Mutating a nanobody against UPF0270 protein Pput_3967

The target is UPF0270 protein Pput_3967 from Pseudomonas putida: MLIPYDQLQAETLTRLIEDFVTRDGTDNGDDTPLETRVLRVRQALAKGQAFILFDLESQQCQLLAKHDVPRELLE

The starting nanobody, numbered sequentially along its chain, is: EVQLVESGGGLVQPGGSLRLSCAASGFTISSYSMSWVRQAPGKGLEWIGRIFPDGDTGYNPSLKSLVTISRDNSKNTLYLQMNSLRAEDTATYYCARWDEYYIGGTVTLRFYWGQGTTVTVSS

All structures and binding changes described here are computed predictions, not measurements.

1. How would mutating the binder's threonine 108 to isoleucine change the interaction with the target? It is predicted to make little difference. This CDR3 mutation trades a hydroxyl for more hydrocarbon, but neither version can be placed reliably on the target. The starting design remains the reference, the best design so far.

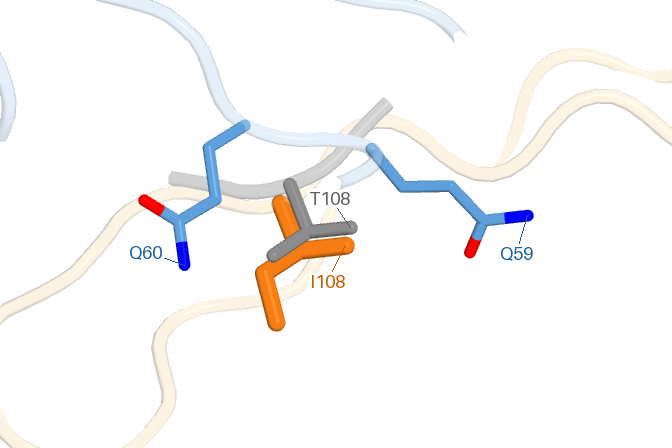
Threonine 108 to isoleucine, with the old side chain gray, the new one orange, and target Gln59 and Gln60 blue. Dashes in these pictures mark polar contacts in a single prediction; some don't hold up in repeat predictions, and the text doesn't count them.

2. Can I mutate glycine 58 to asparagine and tyrosine 102 to leucine without losing binding? No, predicted binding drops. CDR2 gains a polar side chain while CDR3 loses an aromatic ring. With no dependable model of the complex, neither can yet be blamed, and both are discarded.

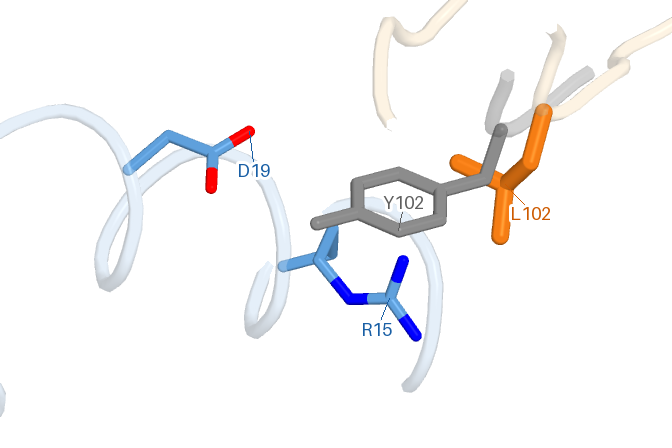
Tyrosine 102 to leucine, with target Arg15 and Asp19.

3. What does glycine 58 to asparagine alone do to affinity? It leaves predicted affinity about the same and is not kept. The previous loss therefore seems to involve binder Leu102, alone or with Asn58, though there is still no settled interface to say why.

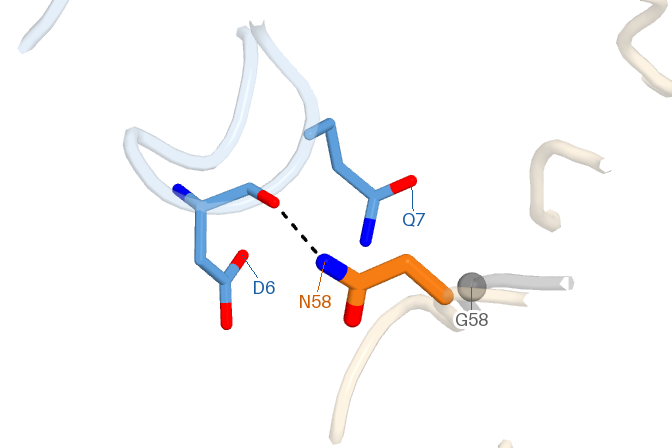
Glycine 58 to asparagine, with target Asp6 and Gln7.

4. Would valine 107 to glycine plus leucine 109 to asparagine help or hurt? Neither, according to the prediction, so the reference stands. Removing these hydrophobic CDR3 side chains may cost little because the binder has no defined fit to lose.

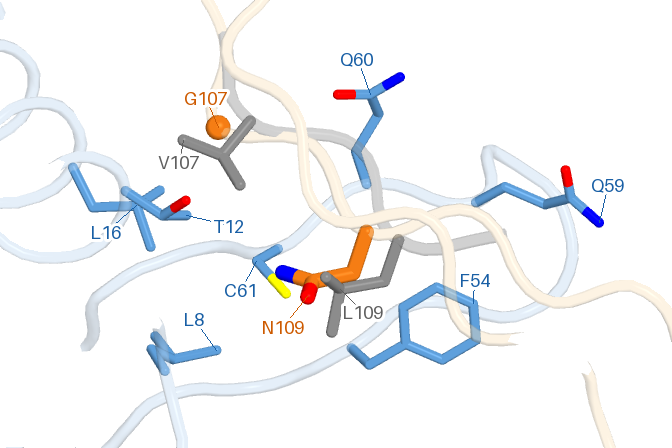
Valine 107 to glycine and leucine 109 to asparagine, with target residues including Leu16, Phe54 and Cys61.

5. Relative to the reference, would threonine 108 to valine raise or lower binding? Binding is expected to stay level. Valine keeps threonine's branched shape without its hydroxyl, but the binder's placement remains uncertain and the candidate is set aside.

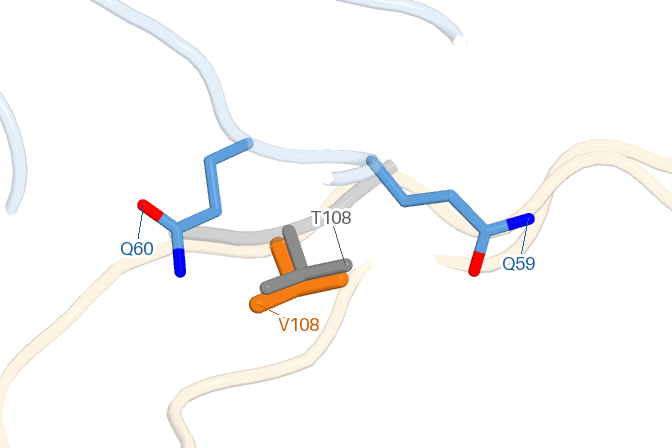
Threonine 108 to valine, with target Gln59 and Gln60.

6. What is the expected affinity change for leucine 109 to isoleucine? None to speak of. Moving the branch point preserves this CDR3 residue's hydrophobic character, and no clear binding arrangement emerges. The binder keeps Leu109.

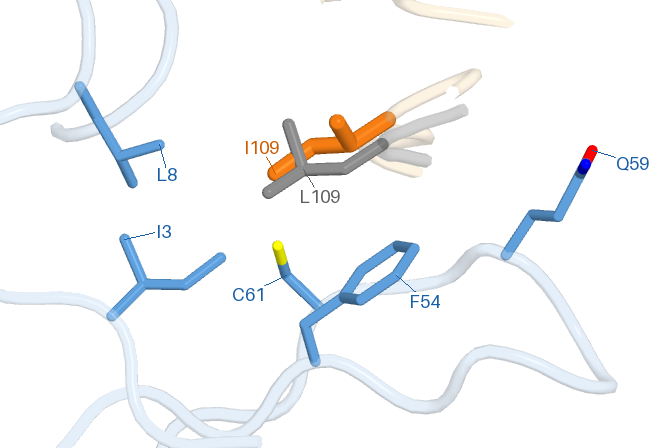
Leucine 109 to isoleucine, with target residues including Phe54, Gln59 and Cys61.

7. How would serine 33 to tryptophan together with threonine 108 to isoleucine change the interaction? It is predicted to strengthen it. The binder now takes a definite position, with Trp33 in CDR1 lying against target Leu8 and Ile108 grazing target Gln59 and Gln60. Ile108 alone made no difference, so the gain probably depends on Trp33, whose broad ring can cover a hydrophobic leucine, although the mutations may cooperate. Both enter the new reference.

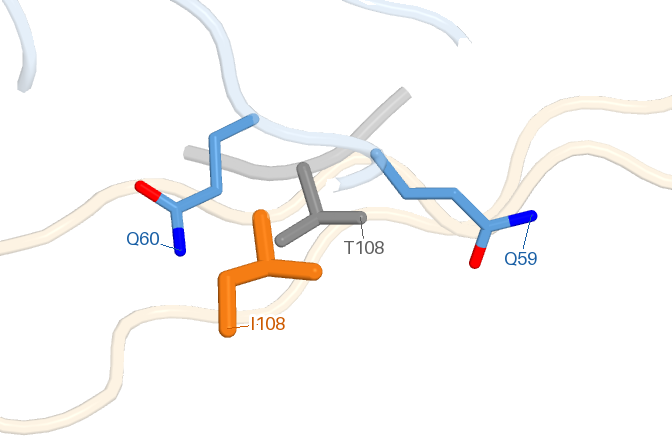
Threonine 108 to isoleucine, with target Gln59 and Gln60.

8. Is it safe to mutate arginine 50 to leucine? No, binding is expected to drop. In the reference, this CDR2 arginine hydrogen bonds to both the backbone and the side chain of target Gln7. Leucine's side chain can do neither, which may explain why the candidate has no reliable placement. Arg50 stays.

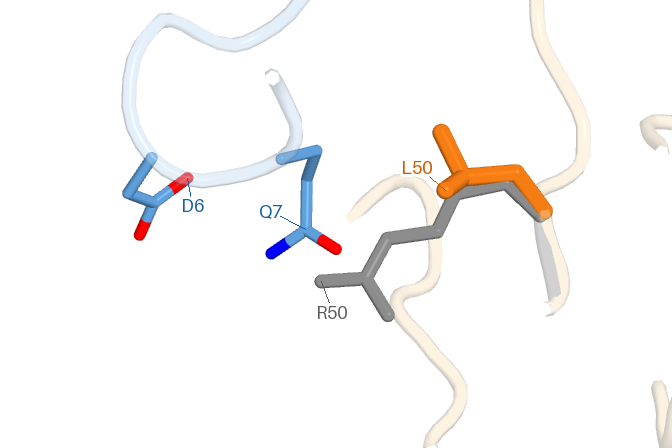
Arginine 50 to leucine, overlaid on the reference pose, with target Asp6 and Gln7.

9. What does leucine 109 to threonine do to affinity? It lowers predicted affinity sharply. Binder Leu109 rests against target Phe54 and Cys61, while its backbone hydrogen bonds to that of target Gln59. With threonine, the complex is no longer well defined. A shorter, more polar side chain probably covers this hydrophobic patch poorly, and leucine is retained.

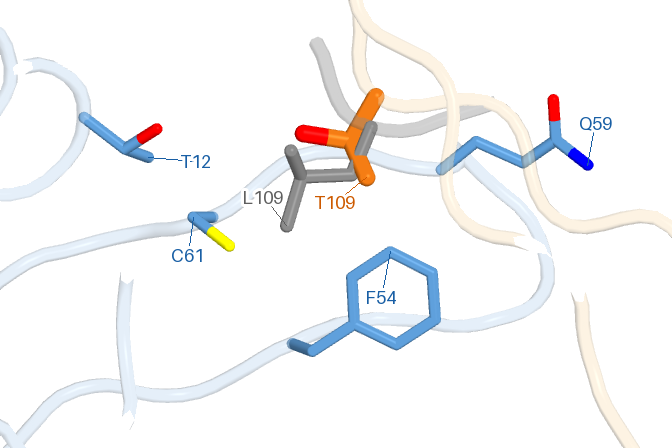
Leucine 109 to threonine, overlaid on the reference pose, with target Thr12, Phe54, Gln59 and Cys61.

10. Would tyrosine 102 to asparagine plus arginine 110 to lysine help or hurt? Neither, really, in the model. In CDR3, Tyr102 leans on target Arg15, whereas Asn102 makes no lasting contact. Binder Lys110 sits more snugly against target Gln59 than the arginine does. These changes may offset each other or may both be minor, and neither is kept.

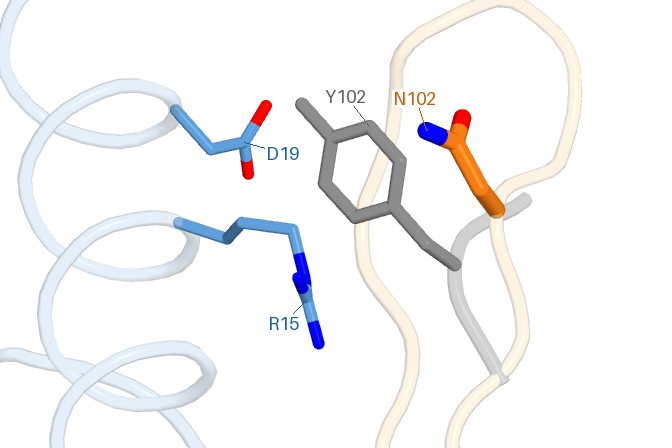
Tyrosine 102 to asparagine, with target Arg15 and Asp19.

11. Compared with the reference, would tyrosine 102 to methionine raise or lower binding? Predicted binding holds steady. Methionine only brushes target Arg15, where the tyrosine ring fits closely, but binder Glu100 gains a salt bridge to that arginine. The charge pairing may make up for the looser packing. The reference is unchanged.

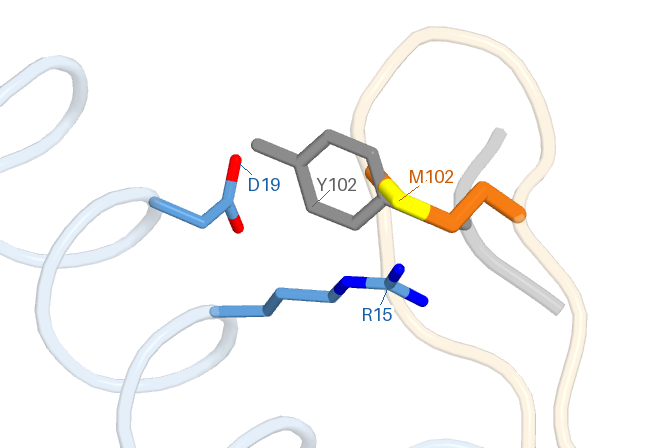
Tyrosine 102 to methionine, with target Arg15 and Asp19.

12. What affinity change is expected from glycine 58 to asparagine in the present reference? A decrease. Binder Gly58 lies just within reach of target Gln7, and with asparagine the binder's position becomes uncertain. A side chain here may crowd the interface or disturb CDR2, which could matter only now that there is a fit to spoil. Glycine stays.

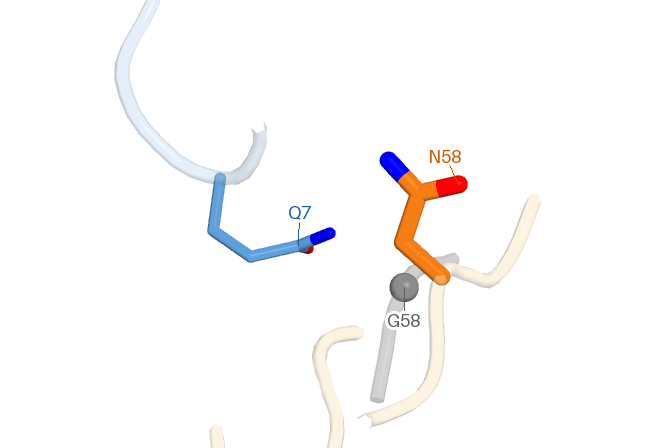
Glycine 58 to asparagine, with target Gln7.

13. How would glycine 105 to tyrosine change the interaction? It would strengthen it, by prediction, and this candidate becomes the reference. Both the old and the new CDR3 residue make only glancing contact with target Asp19, so the contacts do not explain the gain. Replacing glycine might restrain the loop, but that is conjecture.

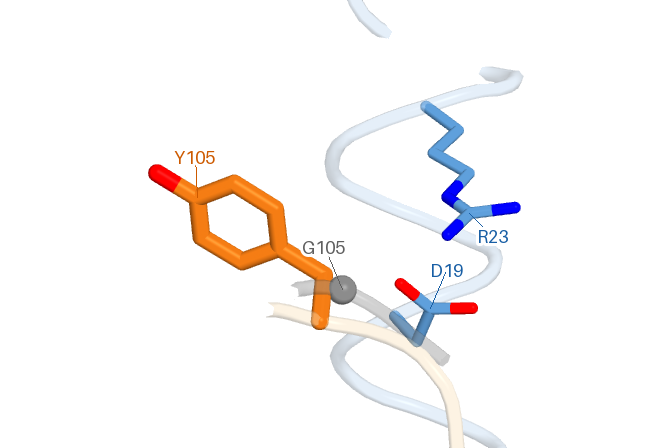
Glycine 105 to tyrosine, with target Asp19 and Arg23.

14. Can I mutate tryptophan 33 to glutamine and phenylalanine 52 to tryptophan without losing binding? No, computed binding falls, and the pair is dropped. Binder Trp33 and CDR2's Phe52 both cover target Leu8, and neither replacement does. Gln33 skims target Gln7 and Gln9, while Trp52 keeps only the contact with target Gln9. Binder Trp98 switches from target Met1 and Phe54 to Leu8, and binder Glu100 and Phe111 pick up target Thr12 and Met1, respectively. Poorer cover of Leu8 is a plausible cause, but the mutations cannot be judged separately.

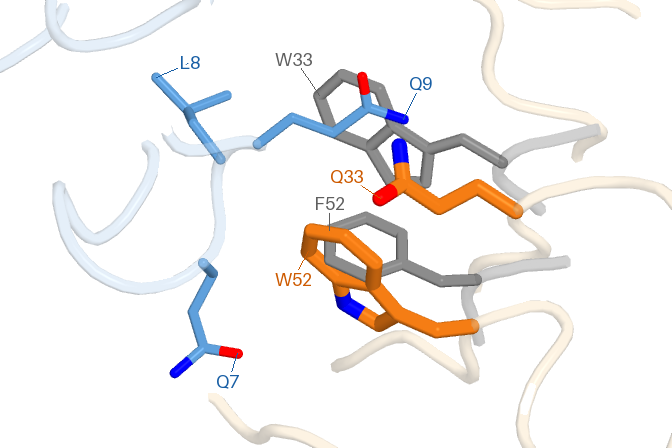
Tryptophan 33 to glutamine and phenylalanine 52 to tryptophan, with target Gln7, Leu8 and Gln9.

15. What does phenylalanine 111 to proline do to affinity? It raises predicted affinity greatly. In CDR3, Phe111 contacts target Phe54 and Leu56, while proline keeps only Phe54. Elsewhere, binder framework residues Asn60 and Pro61 settle against target Pro4, binder Trp33 takes over from Arg50 in hydrogen bonding to the backbone of target Gln7, and binder Trp98 leaves target Ile3. Proline restricts the backbone, so the benefit may come from a loop shape that seats the whole binder better. This is the new reference.

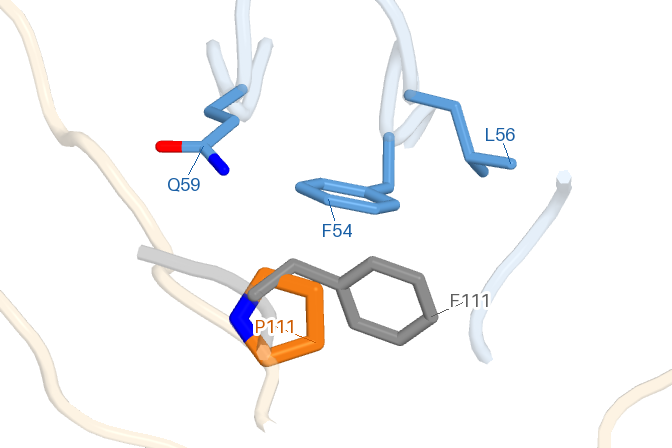
Phenylalanine 111 to proline, with target Phe54, Leu56 and Gln59.

16. Would leucine 109 to asparagine help or hurt? It is predicted to hurt badly, and is not kept. Asn109 preserves the backbone hydrogen bond with target Gln59 but loses the packing against target Phe54 and Cys61. Binder Trp33 and Trp47 lose hydrogen bonds to target Gln7, and binder Arg50 shifts from the backbone of target Asp6 to that of Gln7. New contacts from binder Glu100 to target Thr12 and binder Tyr105 to target Glu18 do not compensate. As with threonine, a polar side chain appears ill suited to this patch.

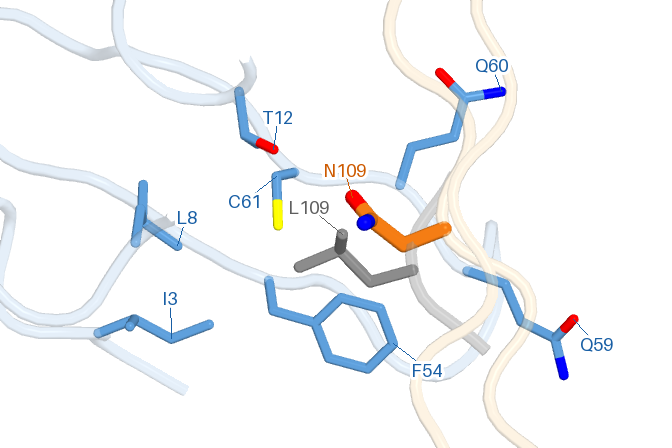
Leucine 109 to asparagine, with target residues including Phe54, Gln59 and Cys61.

17. Relative to the reference, would phenylalanine 52 to threonine be expected to raise or lower binding? Lower it, most likely. The ring lies across target Leu8 and Gln9, whereas the small threonine has no stable contact. Binder Trp33 loses its hydrogen bond to target Gln7, and binder Pro111 parts from target Phe54. Binder Trp33, Glu100 and Trp113 gain packing against target Gln9, Thr12 and Leu56, respectively, but this apparently cannot replace the ring. Phe52 stays.

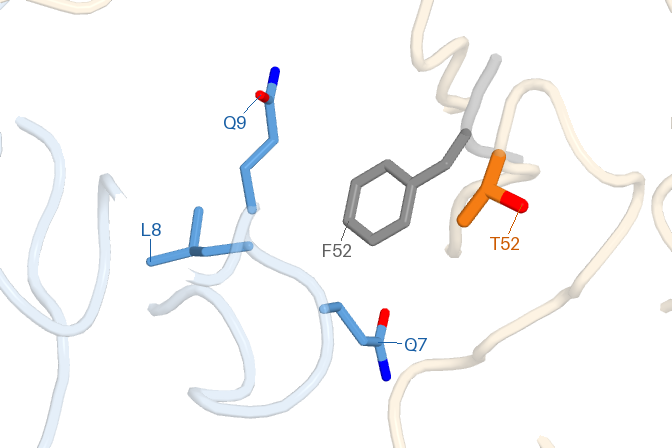
Phenylalanine 52 to threonine, with target Gln7, Leu8 and Gln9.

18. What is the expected affinity change for phenylalanine 52 to aspartate with leucine 109 to histidine? A large decrease, so the reference stands. A charged group replaces the ring covering target Leu8 and Gln9, a polar ring replaces the leucine against target Phe54 and Cys61, and no dependable complex remains. Each mutation's share is unknown, but the result fits the earlier losses with polar residues at both positions.

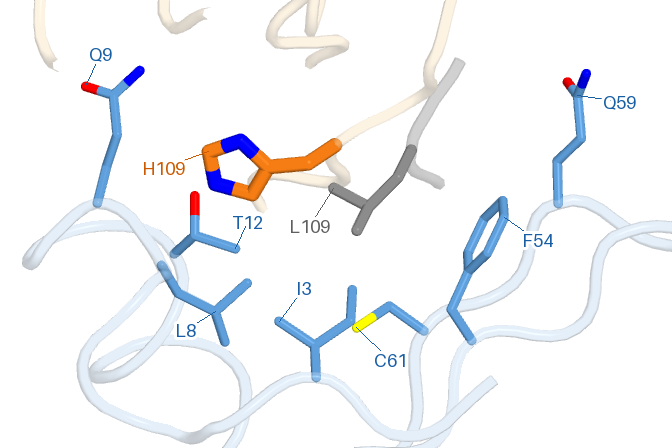
Leucine 109 to histidine, overlaid on the reference pose, with target residues including Phe54, Gln59 and Cys61.

The best design overall is candidate 15, predicted to bind far better than the start. It carries serine 33 to tryptophan, glycine 105 to tyrosine, threonine 108 to isoleucine and phenylalanine 111 to proline: EVQLVESGGGLVQPGGSLRLSCAASGFTISSYWMSWVRQAPGKGLEWIGRIFPDGDTGYNPSLKSLVTISRDNSKNTLYLQMNSLRAEDTATYYCARWDEYYIGYTVILRPYWGQGTTVTVSS

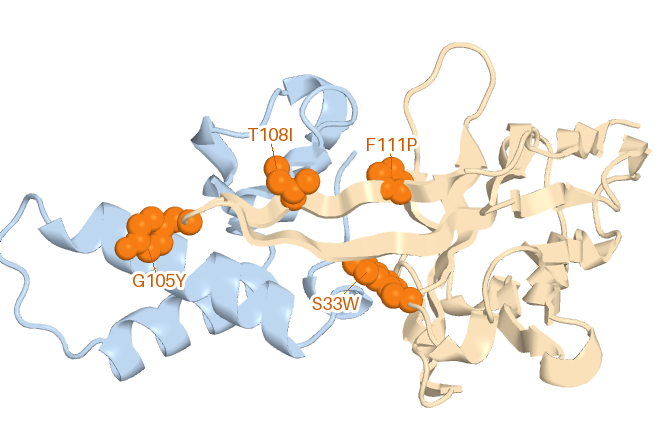
The whole final complex, with the target pale blue, the binder pale orange and the side chains that differ from the start as orange spheres.

Against this target, the predictions favor hydrophobic cover: aromatic Trp33 and Phe52 over target Leu8, and Leu109 against target Phe54 and Cys61. In the modelled complex, the backbones of binder Val107 and Leu109 pair with the target strand at Cys61 and Gln59, while binder Trp47, Trp98 and nearby framework residues cover the target's N-terminus. Beside target Asp6 and Gln7, the predictions favor a hydrogen bond donor, Arg50, and the small Gly58.

In CDR3 they also favor Pro111 and Tyr105, possibly for loop shape. Binder positions 108 and 110 look more tolerant, and 102 accepts some substitutions. The changes to avoid are polar residues at binder positions 52 and 109, loss of aromatic cover over target Leu8, leucine at binder position 50 and asparagine at 58.